# Mutating a nanobody against a bacterial XRE family transcriptional regulator

The target is an XRE family transcriptional regulator, or possibly one domain of it: MAVTYNRDQIRAALAITDPAVSSFLDLQTGNVVSITEGDQSPANQELSVLIMKSYGDRFRYIPGGNPAADDAAVSAWLENEGLT

The starting nanobody, numbered sequentially along its chain, is: QVQLVESGGGLVQAGGSLRLSCAASGLTSNIWLSAWFRRAPGKEREFVAAIFGQNGVTYYADSVKGRFTISRDHAKNTVSLQMNSLRPEDTAVYYCAALPRRDLSGDYGRRRPLYWGQGTRVTVSA

Folding the sequences together gives this model.
């Protein structure tokens, strides 16, 4: 079964410039999830552990710092990750 | 290149203690998340403990809570796992993992690999 990746969420993640926020594509759902440094909420803690358990397999890190990210940037990132 | 080197493994009797250490080299002291995982023979790697964020918030697997303590020395770029009240079921190869802090001025912002050590063997005899 193919999972459809949410390209709008990926584009938004590529555009994040806040160094405290880290975003990941969840290959199981096709959605982006994010964790925030220093956020002590149970949800952030549980998500952080889940991401570590399946890093590189289920979860793929999305680099930020491209505030001009467009659909071509999404396609380039997906191709670089071997997800096309 | 980043290297994580575990040490402190060995053979210990049930009820005993061991302290594992993980030294990082090739990182600029900006480790955001450090963790210990373990793999028992014939089983998948499982989470043991993590230390996260600048203020050192810790998480533990239920199976080790109250027995294991994760700690971090920022000056030495090391993370440790104090393992007390060891049981035969704790027998495994223990791996440390590190996720560097995001640094938009360096490679970590474009790539943020989770680095793994080669593992240190812990054997707990009955």
């Amino acid at each position: 079964m193919a999972v459809t990746y949410n390209r709008d969420q990926i584009r938004a993640a590529l555009a994040i410039t806040d160094p405290a926020v880290s975003s990941f594509l969840d290959l199981q759902t096709g959605n982006v999830v994010s964790i925030t440094e220093g956020d002590q909420s149970p949800a952030n803690q549980e998500l952080s552990v889940l991401i570590m358990k399946s890093y590189g397999d289920r979860f793929r890190y999305i680099p930020g710092g491209n505030p001009a990210a467009d659909d071509a940037a999404v396609s380039a990132w997906l191709e670089n990750e071997g997800l096309t | 290149q980043v290297q994580l080197v575990e040490s402190g493994g060995g053979l210990v009797q049930a009820g005993g203690s061991l302290r594992l250490s993980c030294a990082a080299s090739g990182l600029t002291s900006n480790i955001w998340l450090s963790a210990w995982f373990r793999r028992a023979p014939g089983k998948e790697r499982e989470f043991v403990a993590a230390i996260f964020g600048q203020n050192g918030v810790t998480y533990y697997a239920d199976s080790v809570k109250g027995r294991f303590t994760i700690s971090r020395d920022h000056a030495k770029n090391t993370v440790s796992l104090q393992m007390n009240s060891l049981r035969p079921e704790d027998t495994a190869v223990y791996y440390c993992a590190a996720l560097p802090r995001r640094d938009l001025s360096g490679d970590y912002g474009r790539r943020r690999p989770l680095y793994w050590g080669q593992g240190t063997r812990v054997t707990v005899s009955a």

Every structure and binding outcome here is computed, and none is measured.

## W32H, A35V, Q54N and L99M

How do W32H, A35V, Q54N and L99M affect the binder compared with the starting design, the first reference? The variant probably matches it in predicted binding, so the mutations are not kept. In CDR1, H32 loses tryptophan's contact with target I35 but hydrogen-bonds to target S48. Binder M99 newly reaches target I35 and M52, V35 stays against M52, and N54 remains peripheral. The gains and losses may cancel.

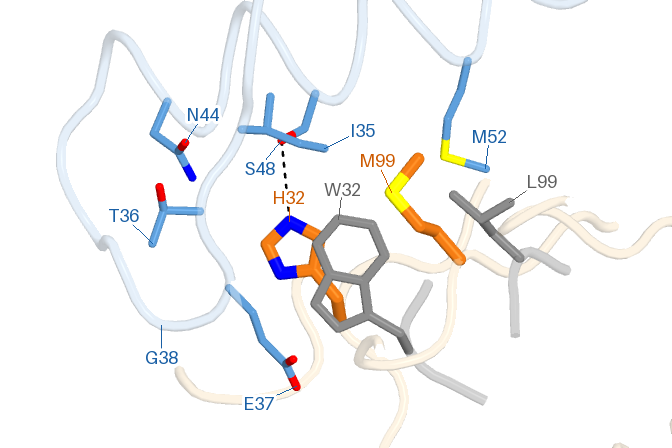
W32H and L99M near target I35, E37, S48 and M52, with old side chains gray, new ones orange and target residues blue. Only one of the repeated predictions is pictured each time, with dashes for its possible hydrogen bonds; a bond that most other predictions lack is treated as absent in the text.

## W32A, Q54K, L99G and R102W

Does the variant with W32A, Q54K, L99G and R102W outperform the reference? No, it is predicted to underperform by a wide margin. It cannot be placed reliably on the target, so its contacts are unknown. Losing both the W32 ring against target I35 and E37 and the R102 hydrogen bonds to the target backbone is a plausible cause, though no mutation is isolated.

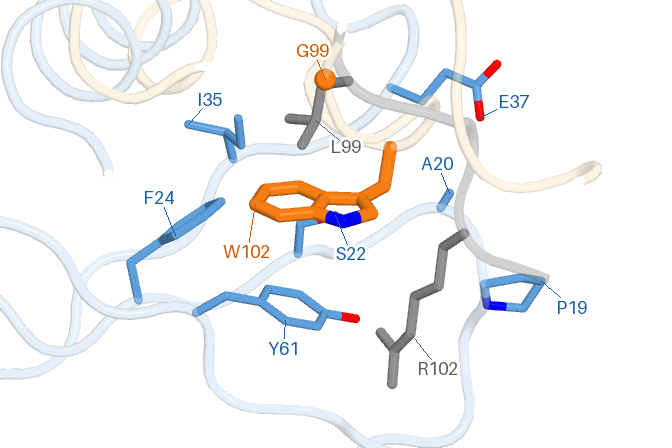
R102W and L99G, laid onto the earlier design's pose, near target P19, S22, F24 and Y61.

## V57T

Does the V57T variant bind less well than the reference? No, it is expected to bind about as well, and valine stays. In CDR2, V57 rests against target Q40, whereas the similarly sized but polar threonine only grazes target Q45. Binder N55 takes up the Q40 contact, which may compensate.

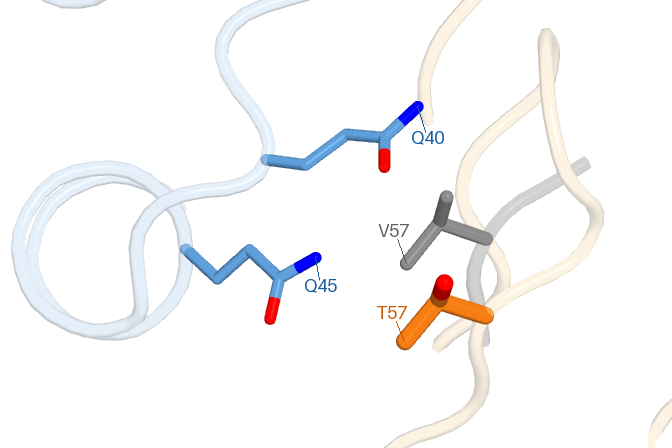
V57T beside target Q40 and Q45.

## L33S, F52Y, V57L and P113R

What do L33S, F52Y, V57L and P113R do to binding? The variant is predicted to underperform the reference and is set aside. Its position on the target is uncertain. A small polar serine would probably cover target M52 less well than binder L33 does, but the other mutations, at and around the interface, could also be responsible.

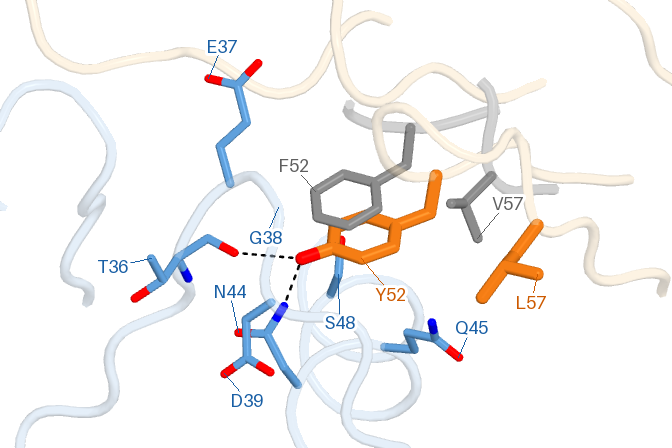
F52Y and V57L near target E37, N44, Q45 and S48.

## R110N

Does the R110N variant outperform the reference? No, they are predicted to perform alike, so arginine remains. This CDR3 residue only skims target Y61 and P63, and asparagine still brushes P63. The positive charge seems to contribute little here.

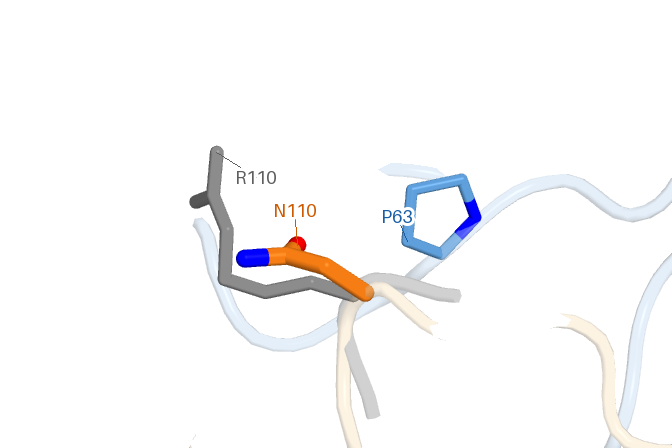
R110N beside target P63.

## L33V

Does L33V weaken binding relative to the reference? No, computed binding is about the same, and leucine is retained. The shorter valine still meets target M52. Elsewhere, binder F52 and Y59 gain contacts with target V49 and E46, while binder V57 leaves target Q40. A smaller hydrophobic residue appears tolerable at position 33.

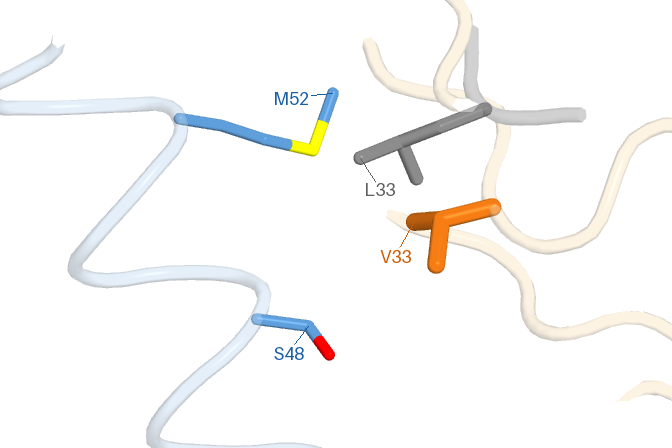
L33V beside target S48 and M52.

## V57H

How does V57H affect the binder? It probably matches the reference in modelled binding and is not adopted. Histidine trades valine's contact with target Q40 for a hydrogen bond to target Q45. Together with V57T, this suggests a permissive position, where the target's glutamines accept polar or nonpolar neighbors.

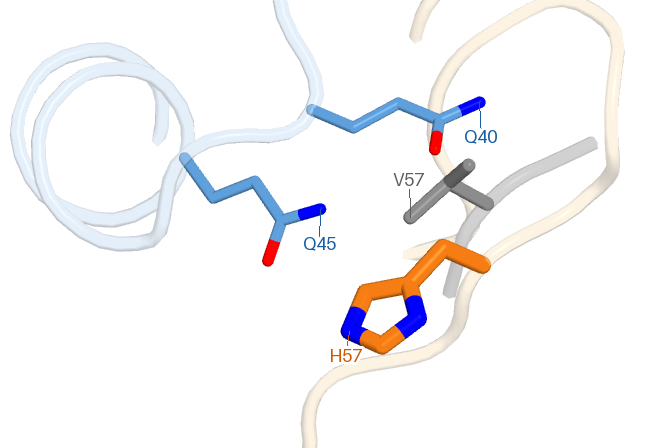
V57H beside target Q40 and Q45.

## A50M, N55L, R102P and Y108D

Does the variant with A50M, N55L, R102P and Y108D outperform the reference? No, it is expected to underperform, and no dependable model of the complex emerges. Proline cannot reproduce the hydrogen bonds from binder R102 to the backbone of target D18 and V21, and it restricts the shape of CDR3. That may contribute, but its effect cannot be separated from the others.

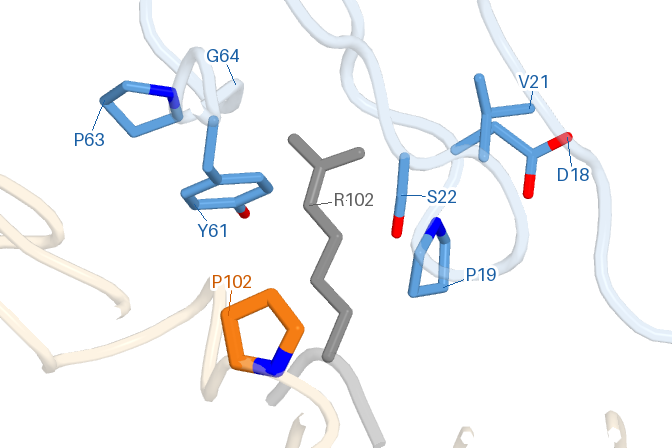
R102P near target D18, P19, V21 and S22.

## W32Y, V57S, R112M and P113Y

Does the variant with W32Y, V57S, R112M and P113Y bind less well than the reference? No, it is predicted to bind far better, and it becomes the new reference.

Binder Y32 keeps tryptophan's contacts with target I35 and E37, adds S48, and hydrogen-bonds to N44 and S48. Tyrosine suits this partly polar patch by offering a hydroxyl on an aromatic ring. Where binder R112 only grazed target Y55, the flexible, nonpolar M112 lies against the rings of target F24 and Y61, and its backbone hydrogen-bonds to Y55. Binder S57 hydrogen-bonds to target Q45, while Y113 makes no lasting contact. Positions 32 and 112 look the likeliest contributors, but the result belongs to all four mutations together.

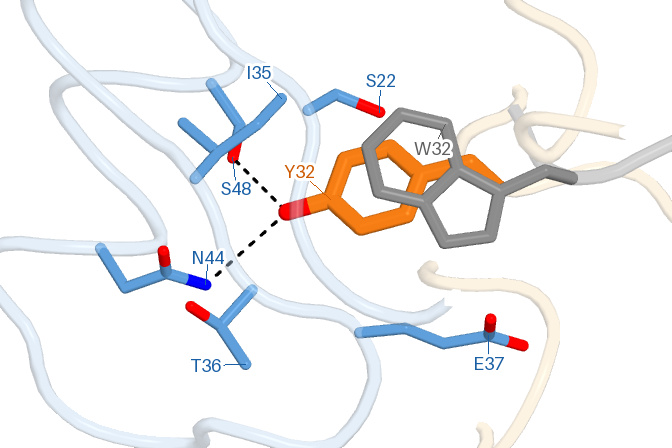
W32Y among target I35, E37, N44 and S48.

## R102N

How does R102N compare with this new reference? It is predicted to underperform, so arginine stays. Binder R102 hydrogen-bonds to the backbone of target I16 and V21. Asparagine keeps the V21 bond and adds bonds to target S22 and Y61, but no longer reaches I16, and binder G109 loses its own bond to Y61. Arginine's length and charged tip may suit this stretch of backbone in a way the new bonds cannot replace.

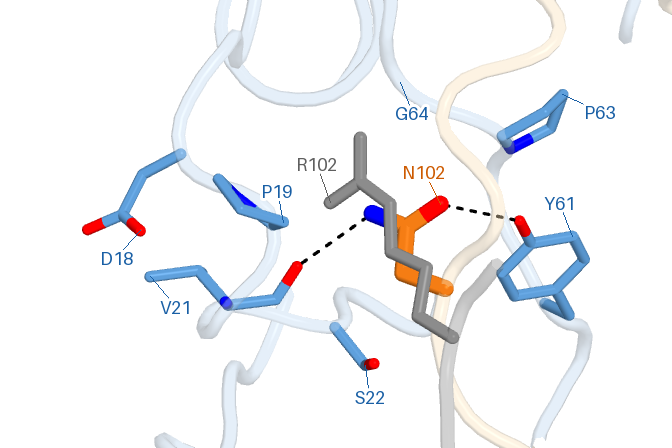
R102N near target V21, S22 and Y61.

## Y32N

Does the Y32N variant outperform the reference? No, its computed binding is far worse. Asparagine finds a hydrogen bond to target S22 but gives up tyrosine's contacts with I35, E37, N44 and S48. Polarity alone seems insufficient without the ring's surface and reach.

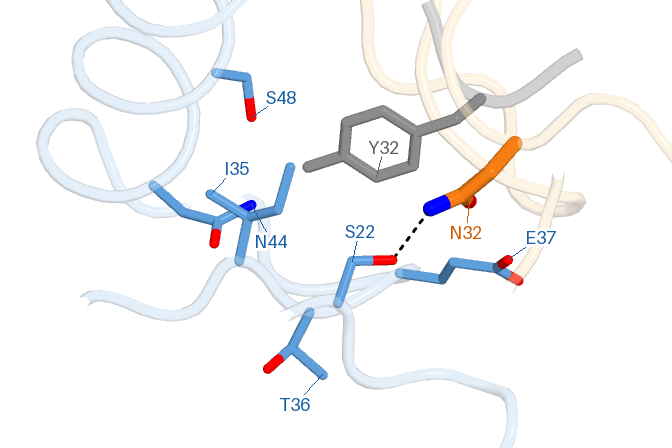
Y32N near target S22, I35, E37, N44 and S48.

## Y32F

Does the Y32F variant bind less well than the reference? Yes, it is predicted to bind far less well, and tyrosine stays. Phenylalanine still lies against target I35 and E37, but cannot hydrogen-bond to N44 and S48. Binder N55 and S57 also lose their links to target Q40 and Q45. Since only the hydroxyl is removed, its hydrogen bonds are probably central to what tyrosine provides.

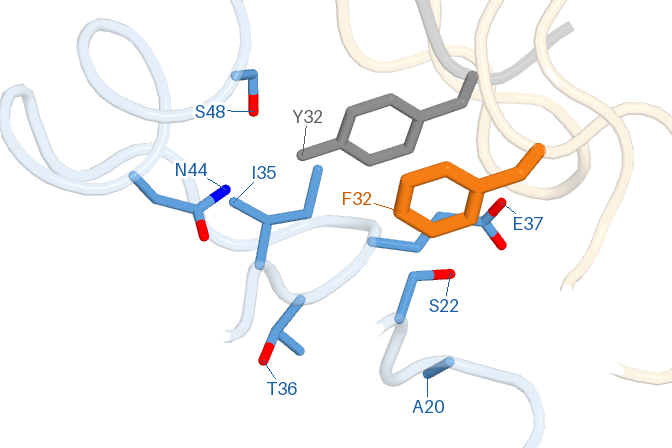
Y32F among target S22, I35, E37, N44 and S48.

## L104M

What effect does L104M have? The variant probably matches the reference in predicted binding and is not carried forward. Binder L104 sits against target T17 and P19, whereas methionine only brushes target G65. Binder S57 gains a contact with target Q40. Either this offsets the loss or leucine's contacts matter little.

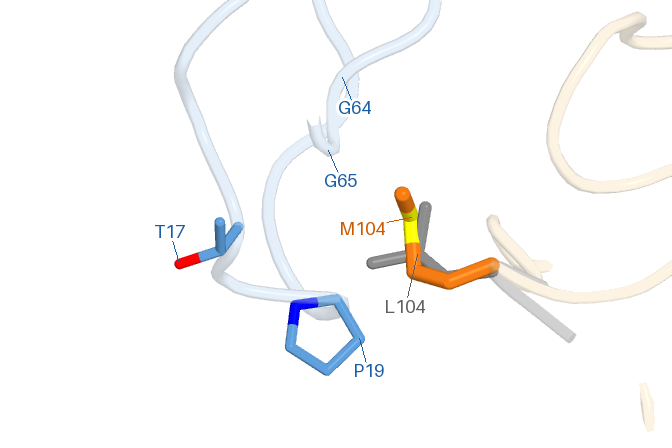
L104M near target T17, P19, G64 and G65.

## L114V

Does the L114V variant outperform the reference? Yes, it is predicted to bind better and takes over as the reference. Both side chains touch target M52 and Y55. With valine, binder A97 also reaches M52 and binder R102 gains a hydrogen bond to the backbone of target D18, although binder G109 loses its bond to target Y61. The shorter side chain may let CDR3 settle closer around M52.

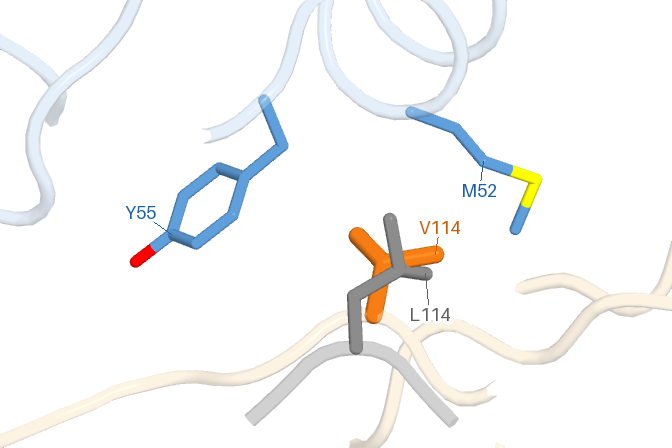
L114V beside target M52 and Y55.

## L33M

Does the L33M variant bind less well than the reference? No, it is expected to bind better, and it becomes the reference. Leucine and methionine both touch S48, V49 and M52 on the target helix, so the contacts do not explain the gain. Methionine's longer, unbranched chain may simply fit that surface more closely.

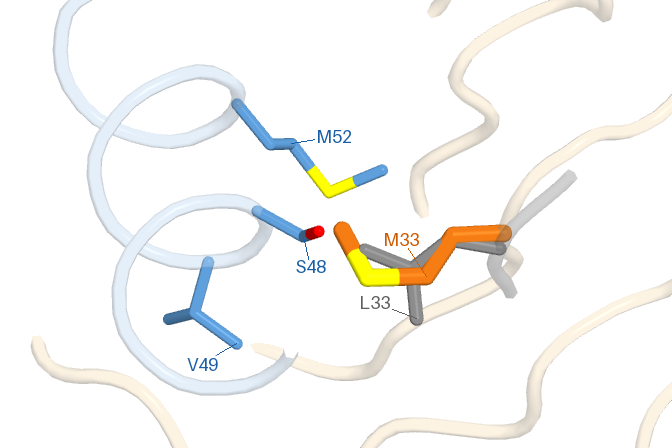
L33M beside target S48, V49 and M52.

## Y32V

How does Y32V affect the binder? It is predicted to fall far below the reference and is dropped. Valine makes no stable contact where tyrosine spans target I35, E37, N44 and S48. Farther away, binder A97 parts from target M52 and binder M112 from target F24, suggesting that Y32 helps seat the wider interface.

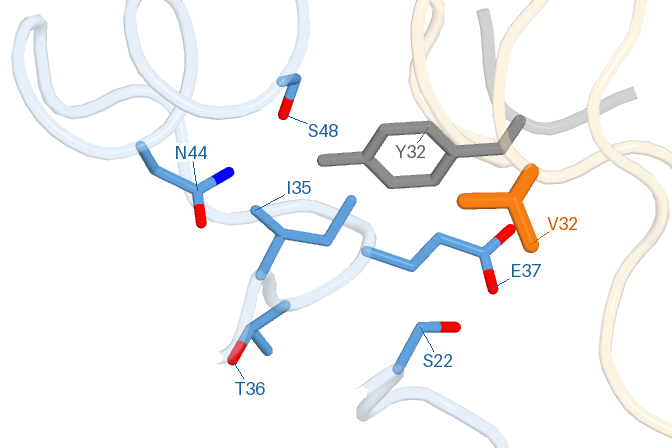
Y32V near target I35, E37, N44 and S48.

## N55F

Does the N55F variant outperform the reference? No, it underperforms in modelled binding, so asparagine remains. Phenylalanine keeps the contact with target Q40 and adds G38, while binder Y59 gains a hydrogen bond to target E46. These contacts do not account for the decline, though a bulky hydrophobic ring may be poorly suited to this polar target loop.

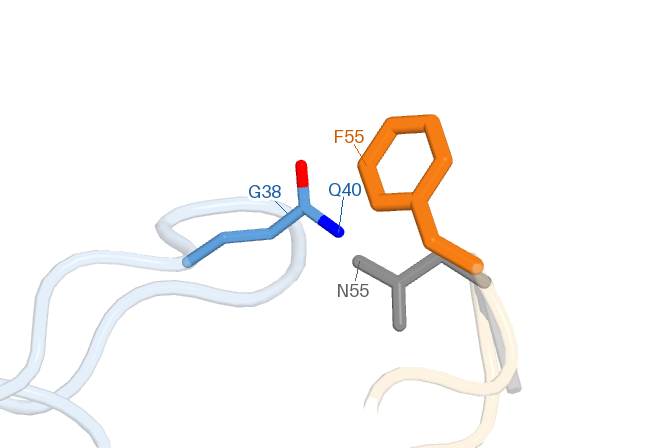
N55F beside target G38 and Q40.

## M33K, Y108K, R111H and M112Y

Does the variant with M33K, Y108K, R111H and M112Y bind less well than the reference? Yes, predicted binding is far weaker, and no trustworthy placement on the target is found. Binder K33 would bring a charge against hydrophobic target V49 and M52, while binder Y112 might crowd target F24 and Y61. The Y108 ring that meets target N66 is also gone. Any of these could contribute, and none is tested alone.

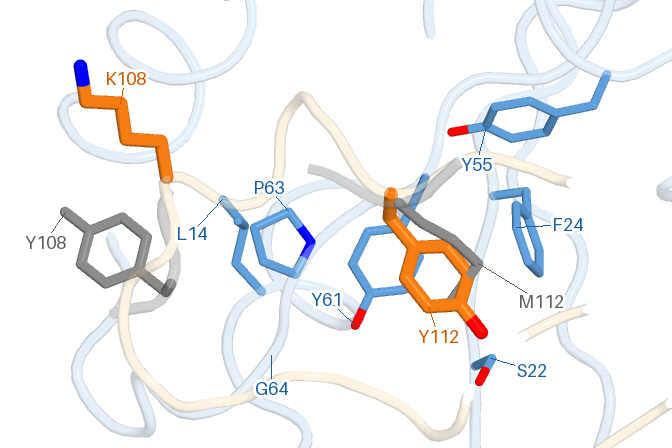
M112Y and Y108K near target F24, Y55, Y61 and P63.

## The final design

The best design carries W32Y, L33M, V57S, R112M, P113Y and L114V. It has a confidently modelled interface and is predicted to bind far better than the starting nanobody.

Its sequence is: QVQLVESGGGLVQAGGSLRLSCAASGLTSNIYMSAWFRRAPGKEREFVAAIFGQNGSTYYADSVKGRFTISRDHAKNTVSLQMNSLRPEDTAVYYCAALPRRDLSGDYGRRMYVYWGQGTRVTVSA

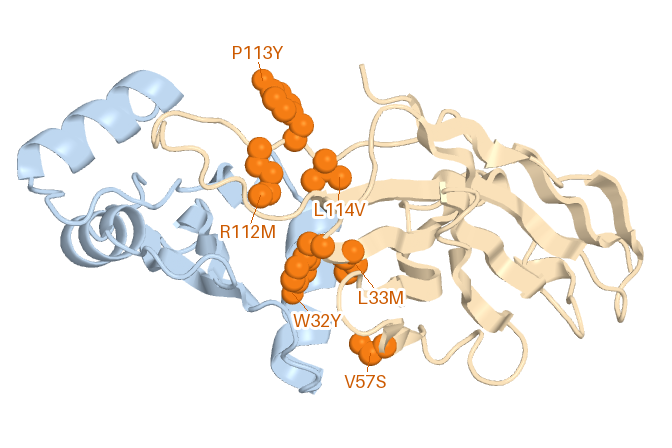
The final complex, with the target pale blue, the binder pale orange and side chains that differ from the start as orange spheres.

## What does this target want from a binder?

The predictions most clearly favor tyrosine at binder position 32, with its ring against target I35 and E37 and hydrogen bonds to N44 and S48. They also favor hydrophobic cover for V49 and M52 on the target helix, supplied by binder M33, A35, F37, F47, Y59, A97 and V114. Fit appears to matter more than size here, since methionine improves on leucine at 33 while the smaller valine does so at 114.

In CDR3, the predictions favor arginine at 102, reaching the backbone of target I16, D18 and V21. Binder M112 against target F24 and Y61, and the salt bridge from binder R101 to target E37, also belong to the favored interface, though neither is tested alone. Binder positions 57, 104 and 110 tolerate the single mutations tried.

The predictions argue against replacing binder Y32 with phenylalanine or a small residue, shortening R102, or putting phenylalanine at 55. Less certainly, because the evidence comes from combined mutations, they also argue against polar or charged side chains at 33.